The target is a DUF5680 domain-containing protein from Betaproteobacteria. Its binding site spans a set of strands, which present aromatic and charged side chains, and the neighbouring loops, one of them rich in acidic residues.

Target sequence: MQLLSYLGKPLKSDEVIELLERFDMQVVYEFDRLHEDSPDAYYASAYDGGFQCGFNEHQVLNVIWTYVSPAEGHAAVDLATLGTPAFDRFALARDYAQHKGIRTTQSQSGDGWIRFEYDTAWVHYEFTEGRLTRVTLSRPNP

The starting design is a helical minibinder of 80 residues: MDYKERVLELVRRQKGYKYGYKEFKKKIEELLEKGERKKVIEYIKEKMKNGDFINKENAQKALNRIEEIFKEQEEIEKLN

Structure prediction before any mutation:
């Protein structure tokens, strides 16, 4: 299983439905409750799988939060399922991207996060106290 | 609807990359209760500058709407 490969798939596609069933995920609908022009969104958590999917107002899967450090009720994700390299340290991620010529953006100060910006996907690596804590997979400009 | 509730809902709808997003909402709530509207705007701008929001465009739209809500509230307060 490669979580990255689910980006851009519709909520009602066979692939996403199979994912939702495999991890016993329930879809939560968020609408513009107070009429403040907030777009509709849909979320589904795989608590034991250590990830959460976000879908935009068109029900397209545009973001997957993966919890390397357990958080928000989620267990730790299996790093082998991401579909992208994982790095223990900020410097390793930065050096890898430089070596491979991958376009990146990064946190303003220090080594808090780095984001690899591929043409069809962004991969955001967050580090807390020097250790990888979250990898967020998204479509560009999610 | 209380203008503070409107602002907090806009904040709640913004998703971030980092731990402590509950802390972000709590900080906004504290500033609103103190009437520190400019500090609310500055805090959100700081988070945008730091790249903390998943969708920068949505965060900017929310910020613009929050500024409108504050201006509306200021006009109400002038009439009273």
């Amino acid at each position: 299983m490669q979580l990255l490969s689910y980006l851009g798939k519709p909520l009602k596609s066979d692939e996403v439905i199979e994912l939702l069933e495999r991890f016993d995920m329930q879809v939560v609908y968020e609408f513009d409750r107070l009429h403040e022009d907030s777009p509709d969104a849909y979320y589904a958590s795989a608590y034991d799988g250590g990830f959460q999917c976000g879908f935009n107002e068109h029900q397209v899967l545009n973001v997957i939060w993966t919890y390397v450090s357990p958080a928000e009720g989620h267990a730790a994700v299996d790093l082998a399922t991401l579909g992208t390299p994982a790095f223990d340290r900020f410097a390793l991620a930065r050096d890898y991207a430089q070596h491979k010529g991958i376009r990146t953006t990064q946190s303003q100060s220090g080594d808090g996060w780095i984001r690899f910006e591929y043409d069809t996907a962004w991969v955001h690596y967050e580090f807390t106290e020097g250790r990888l804590t979250r990898v967020t997979l998204s479509r560009p400009n999610p | 609807m209380d203008y503070k509730e409107r602002v907090l809902e806009l904040v709640r709808r913004q998703k971030g990359y980092k731990y402590g997003y509950k802390e972000f909402k709590k900080k906004i709530e504290e500033l609103l209760e103190k009437g520190e509207r400019k500090k609310v705007i500055e805090y959100i701008k700081e988070k945008m500058k730091n790249g903390d929001f998943i969708n920068k465009e949505n965060a900017q739209k929310a910020l613009n709407r929050i500024e409108e809500i504050f201006k509306e509230q200021e006009e109400i307060e002038k009439l009273n």

All structures and outcomes here are computed, so the effects on binding, however reasonable, remain unmeasured predictions.

The binder's first helix lies along the target's acidic loop, from Glu30 to Pro39. The binder loop after this helix reaches the strands, as does another around Ile54. Each candidate is made from the running best, initially the starting design, and compared with it.

## Candidate 1: Lys15Glu and Arg65Tyr

The binder's Lys15, in helix 1, rests against the target's Tyr43 and Trp65, while its Arg65, in helix 4, forms a salt bridge with target Glu36. Changing them to glutamate and tyrosine is predicted to diminish binding greatly, and no reliable complex emerges. Both replacements make the binder more negative near an acidic site, which may explain the loss.

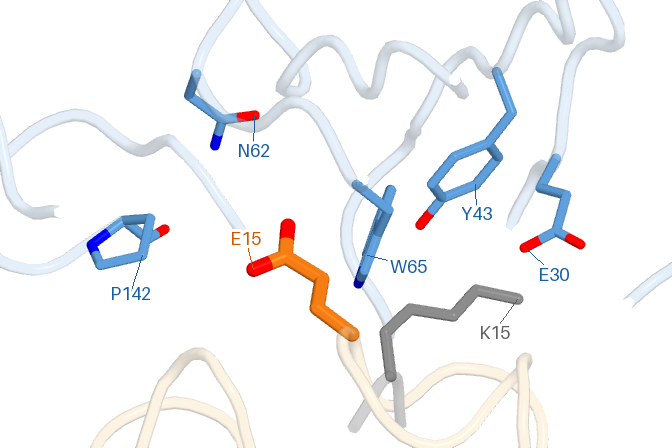
Lys15Glu overlaid on the earlier pose near Glu30, Tyr43 and Trp65, with the old side chain gray, the new one orange and target residues blue. Here and below, any dashes link polar atoms that lie close in one sampled model; some don't hold up in repeat predictions, and the text doesn't count them.

## Candidate 2: Lys15Leu and Ile54Val

Here Lys15 becomes leucine, and binder Ile54, which lies against the target's Trp65 and Pro142, becomes valine. The candidate comes out far behind in the prediction, with its placement uncertain. Both new side chains are shorter and might fall short of Trp65, but their effects cannot be separated.

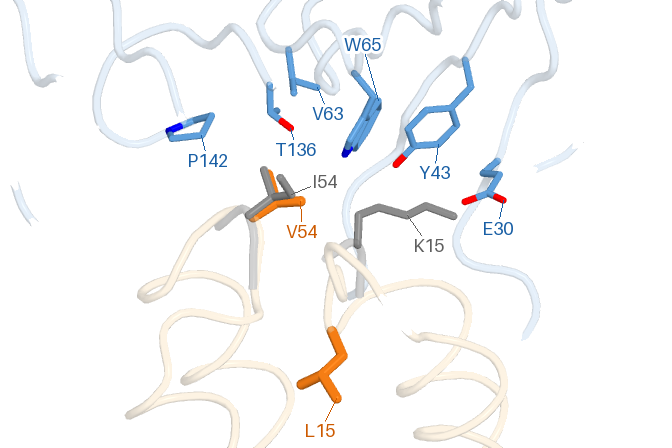
Ile54Val and Lys15Leu superimposed on the earlier pose, with target Tyr43, Val63, Trp65 and Pro142.

## Candidate 3: Tyr19Arg

Binder Tyr19, in the loop after helix 1, only grazes target Arg134. Arginine in its place is predicted to be severely damaging, leaving no dependable pose. So light a contact does not explain the result; perhaps the ring helps to shape the binder's loop.

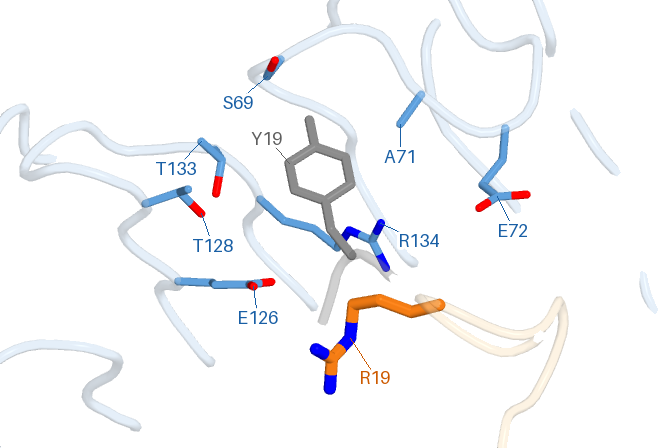
Tyr19Arg overlaid on the earlier pose, near target Glu72, Glu126 and Arg134.

## Candidate 4: Lys49Leu and Arg65Gly

Binder Lys49, in helix 3, leans on target Gln108 and becomes leucine. Arg65, the partner of target Glu36, becomes glycine. By the score, the pair is greatly inferior, and the binder finds no settled position. Glycine cannot form the salt bridge and tends to weaken helices, although the leucine may share the blame.

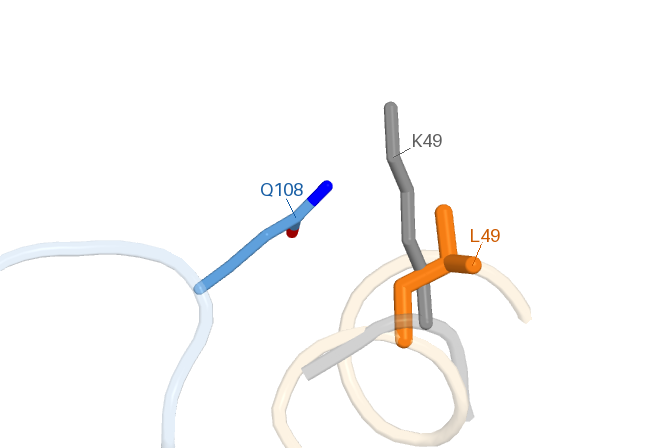
Lys49Leu beside target Gln108, superimposed on the earlier pose.

## Candidate 5: Tyr17Ser

The ring of binder Tyr17 lies on the target's strands at His124 and Thr136, and its backbone hydrogen-bonds to Arg134. Serine here is predicted to diminish binding sharply, and the complex becomes uncertain. Serine retains a hydroxyl and the same backbone, so the likely loss is the ring's broad contact with the strands.

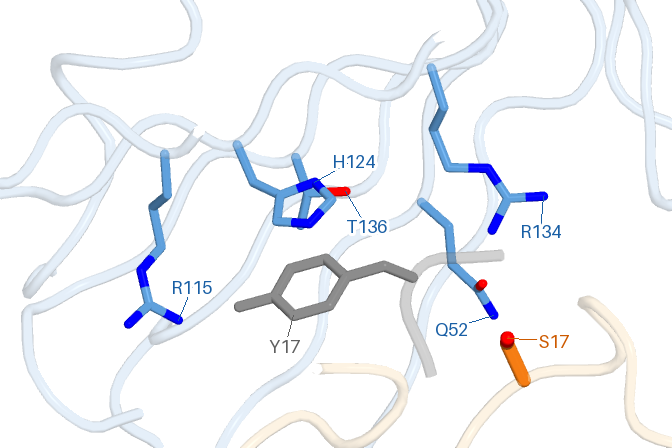
Tyr17Ser overlaid on the earlier pose, with target Arg115, His124, Arg134 and Thr136.

## Candidate 6: Tyr17Asn and Lys22Glu

Asparagine now replaces Tyr17 over His124 and Thr136, while glutamate replaces binder Lys22, a helix 2 residue that brushes target Glu72. The prediction puts this candidate far behind, without a trustworthy pose. That agrees with a need for the ring at position 17, though repulsion between the new glutamate and Glu72 could contribute.

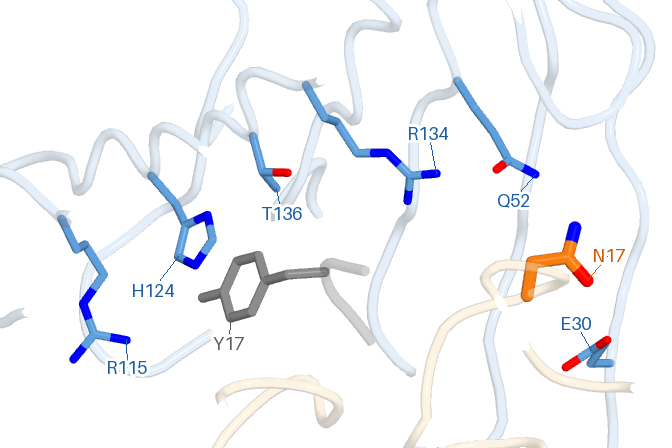
Tyr17Asn on the earlier pose, near target His124, Arg134 and Thr136.

## Candidate 7: Tyr19Pro and Ile54Phe

Proline replaces binder Tyr19, at the fringe of target Arg134, and phenylalanine replaces Ile54, against target Trp65 and Pro142. A large loss of binding is predicted, with no convincing arrangement of the chains. Proline removes the ring and restricts the loop's backbone, while phenylalanine may crowd the strands. Either could be responsible.

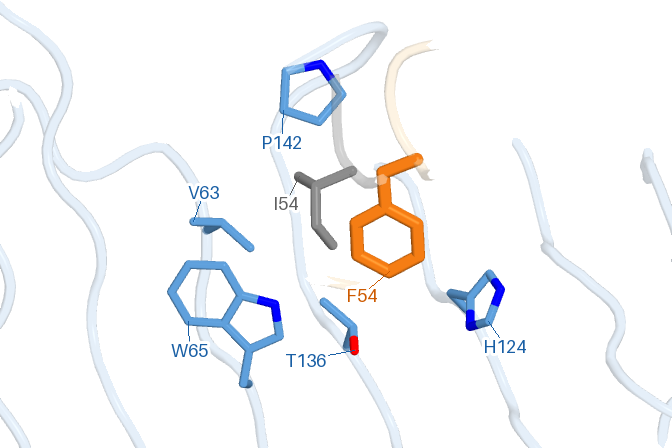
Ile54Phe among target Val63, Trp65, His124, Thr136 and Pro142.

## Candidate 8: Glu9Tyr

Binder Glu9, in helix 1, makes a salt bridge with target Arg33 and touches Leu34. Tyrosine here is predicted to be advantageous, and this candidate becomes the running best.

Tyr9 hydrogen-bonds to the target's Asp32 and to the backbone of Arg33 and Leu34, while lying against Arg33, Leu34 and Glu36. Binder Arg13 gains hydrogen bonds to target Ser38, although binder Arg12 loses its salt bridge with Glu30. A neutral ring with a hydroxyl probably suits this acidic loop better than a carboxylate, even one paired with an arginine.

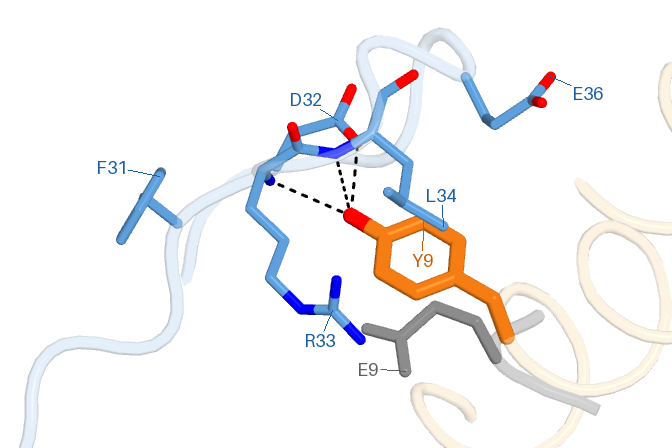
Glu9Tyr beside target Asp32, Arg33, Leu34 and Glu36.

## Candidate 9: Leu10Trp

The adjacent binder residue, Leu10, rests on target Glu36. With tryptophan there, the design is inferior by the score.

The larger ring reaches Ser38 as well as Glu36, and some contacts form elsewhere, including binder Lys49 with target Gln108. However, hydrogen bonds to the target's backbone disappear: Tyr9 to Leu34, Arg13 to Ser38 and Ile54 to Asn141. The added bulk seems to disturb the fit of its neighbours.

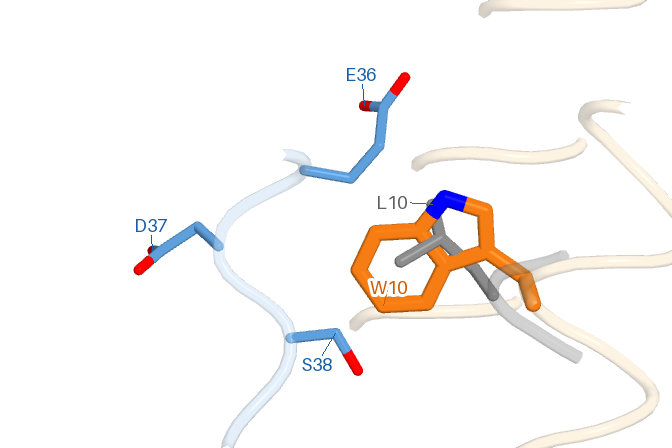
Leu10Trp next to target Glu36, Asp37 and Ser38.

## Candidate 10: Asn50Gln and Asn58Lys

In the running best, binder Asn50 in helix 3 has only marginal contact with target Gln108 and Trp113, and Asn58 in helix 4 sits against target Pro39. Changing them to glutamine and lysine is predicted to be highly damaging.

Gln50 hydrogen-bonds to Gln108, but Lys58 merely skims Ser38 and the binder shifts. Its Tyr17 leaves His124 and Thr136 for Val63 and Trp65, and its Lys15 loses Trp65. The displacement of Tyr17 plausibly outweighs the new bond, though which replacement causes it is unclear.

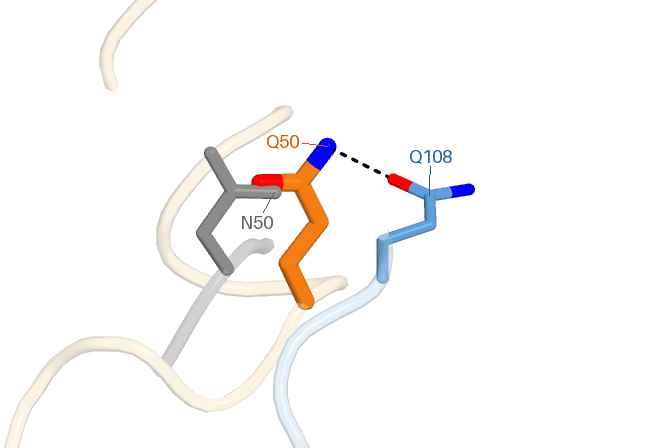
Asn50Gln with target Gln108.

## Candidate 11: Tyr9Val and Asn55Ser

Valine replaces binder Tyr9, which binds along the target's Asp32 to Glu36 stretch, and serine replaces Asn55, a loop residue in faint contact with target Asn141. The candidate falls far behind in the prediction and has no reliable pose. Valine lacks the reach and hydroxyl of tyrosine, making it the likelier cause, although the serine is not tested alone.

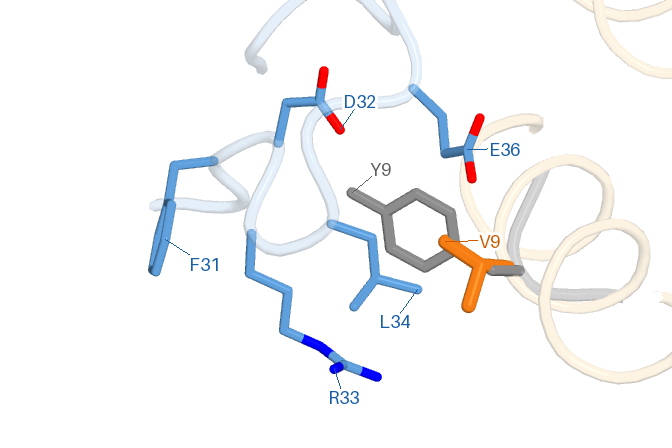
Tyr9Val overlaid on the earlier pose, by target Asp32, Arg33, Leu34 and Glu36.

## Candidate 12: Gln14Ser and Lys61Arg

Neither binder Gln14, in helix 1, nor Lys61, in helix 4, has a persistent contact with the target. Replacing them with serine and arginine is predicted to boost binding greatly, and both replacements are carried forward with Tyr9 in the new running best.

Ser14 still has no steady partner. Arg61, however, forms a salt bridge with target Asp37, hydrogen-bonds to its backbone and lies against Asp37 and Pro39. Elsewhere, binder Lys18 trades its contact with Glu126 for Trp65 and a salt bridge to Glu72, Tyr19 reaches target Gly112, and Arg13 loses its bond to the Ser38 backbone. Arginine's guanidinium group can engage a carboxylate and a backbone carbonyl together, which offers an explanation, but an indirect contribution from Ser14 remains possible.

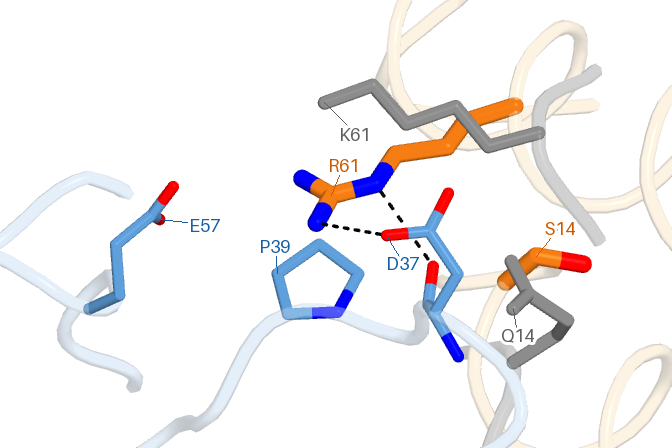
Lys61Arg and Gln14Ser, with target Asp37, Pro39 and Glu57.

## Candidate 13: Arg6Gln and Ile54Gln

Binder Arg6, in helix 1, pairs with target Glu36, and Ile54 now sits on target Val63 and Ser138. Glutamine at both positions is far inferior by the score, and the docking becomes uncertain. One replacement removes a charge pair and the other puts a polar group against a valine, so both are plausible causes.

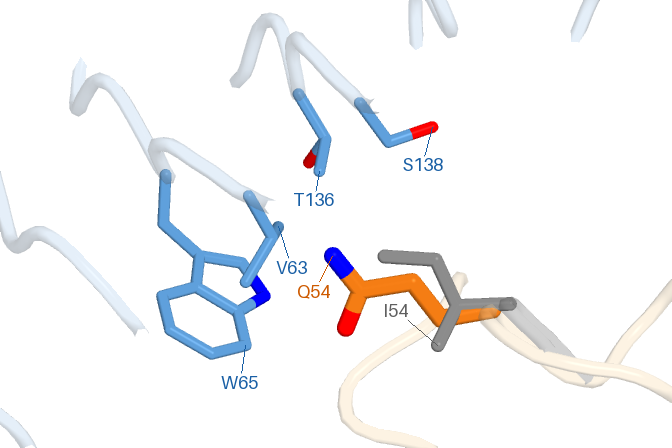
Ile54Gln superimposed on the earlier pose, near target Val63, Trp65 and Ser138.

## Candidate 14: Lys18Phe and Lys56Asn

Binder Lys18 runs past the target's Trp65, Tyr67 and Arg134 and forms a salt bridge with Glu72, whereas Lys56, in helix 4, hardly reaches target Asn141. Changing them to phenylalanine and asparagine is predicted to diminish binding substantially.

Phe18 keeps only a glancing contact with Arg134, and Asn56 stays marginal. Binder Tyr17 also loses its hydrogen bond to target Arg115 and its seat on His124 and Thr136. The flexible, charged lysine probably helps to hold this whole loop in place, though its role is not isolated.

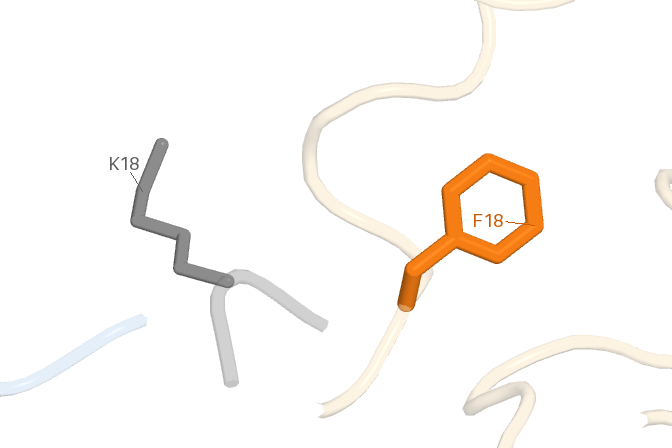
Lys18Phe, with the old binder laid onto the new pose and no target residue near enough to be drawn.

## Candidate 15: Arg13Val and Lys56Gln

Binder Arg13, in helix 1, hydrogen-bonds to target Ser38 and the backbone of Phe31 and Pro39. It becomes valine, while Lys56, at the edge of target Asn141, becomes glutamine. The pair is predicted to be very damaging, and no credible pose remains. Valine's side chain cannot donate hydrogen bonds, which is the likelier explanation, though both candidates that alter Lys56 fare poorly.

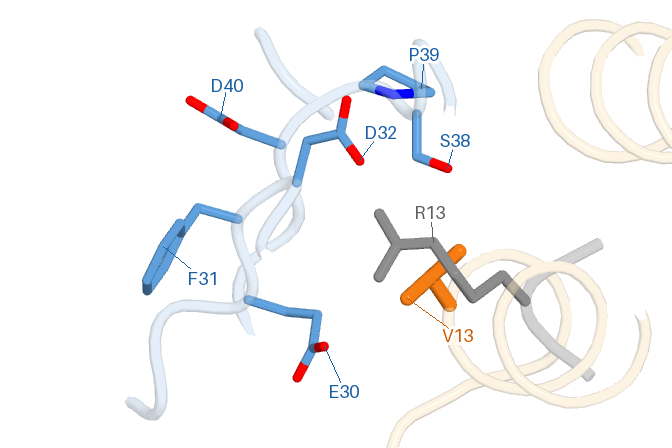
Arg13Val amid target Glu30, Phe31, Ser38 and Pro39.

## Candidate 16: Phe53Leu and Arg65Val

Leucine replaces binder Phe53, a loop residue that grazes target Arg115, and valine replaces Arg65, still paired with target Glu36. This candidate comes out well behind in the prediction, its placement unresolved. Every replacement of Arg65 so far removes the charge and fares badly, suggesting that the salt bridge matters, but each comes with a second change.

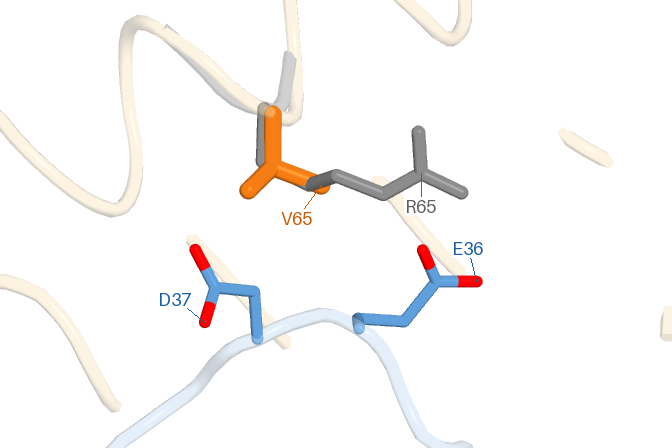
Arg65Val overlaid on the earlier pose, beside target Glu36 and Asp37.

## Candidate 17: Arg13Phe and Ile54Met

Phenylalanine replaces binder Arg13, with its bonds to the target's Phe31, Ser38 and Pro39, and methionine replaces Ile54 over target Val63 and Ser138. Predicted binding drops steeply, and the model gives no dependable complex. Like valine, phenylalanine cannot reproduce arginine's hydrogen bonds. Methionine may also fit less well than the branched isoleucine.

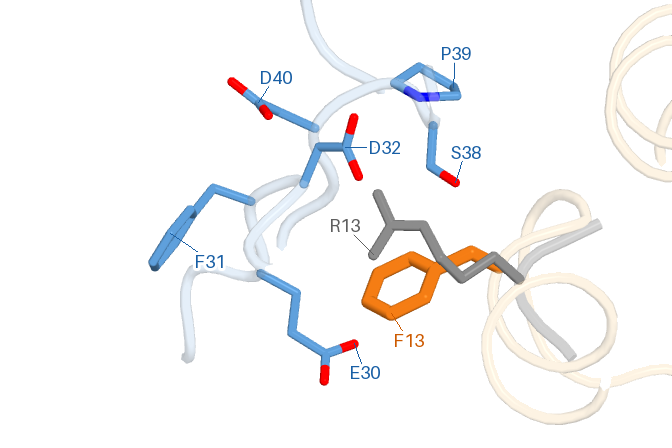
Arg13Phe among target Phe31, Asp32, Ser38 and Pro39.

## The best design

Candidate 12 is the best overall, carrying Glu9Tyr, Gln14Ser and Lys61Arg. It is far superior to the starting design by the score, and its interface is predicted with confidence.

Final sequence: MDYKERVLYLVRRSKGYKYGYKEFKKKIEELLEKGERKKVIEYIKEKMKNGDFINKENAQRALNRIEEIFKEQEEIEKLN

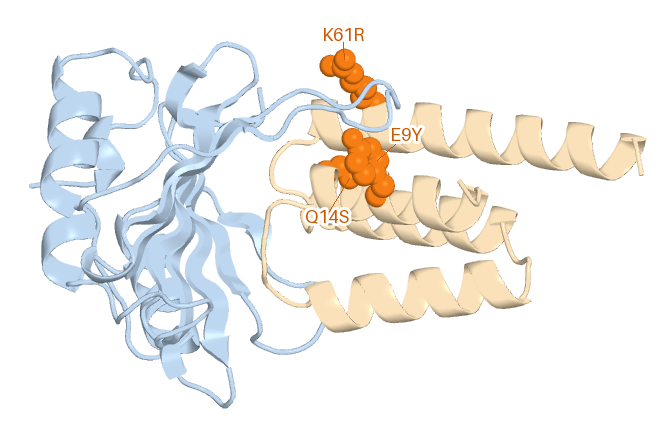
The whole final complex, with the target pale blue, the binder pale orange and side chains that differ from the start as orange spheres.

## What this target wants

Along the target's acidic loop, the predictions favor arginines and a tyrosine that can bond to both side chains and backbone. The binder's Arg6 and Arg65 pair with Glu36, Arg12 with Glu30, and Arg61 with Asp37, while Arg13 and Tyr9 grip the loop's backbone. Between them, position 10 does better with leucine than with bulky tryptophan.

Over the strands, the predictions favor binder Tyr17 on His124 and Thr136, Lys18 reaching Glu72, and Tyr19 against Gly112, Trp113 and Glu126. Ile54 supplies a compact nonpolar contact with Val63, and the binder's Asn50, Gly51 and Asp52 hydrogen-bond to Gln108, Arg115 and Trp113, respectively.

The evidence is most direct at positions 9, 10, 17 and 19, which are each changed alone; the other preferences rest on paired replacements or modelled contacts. On these predictions, a designer should avoid removing the tyrosine rings, stripping positive charge from the face that meets the acidic loop, or adding a local contact at the cost of displacing Tyr17.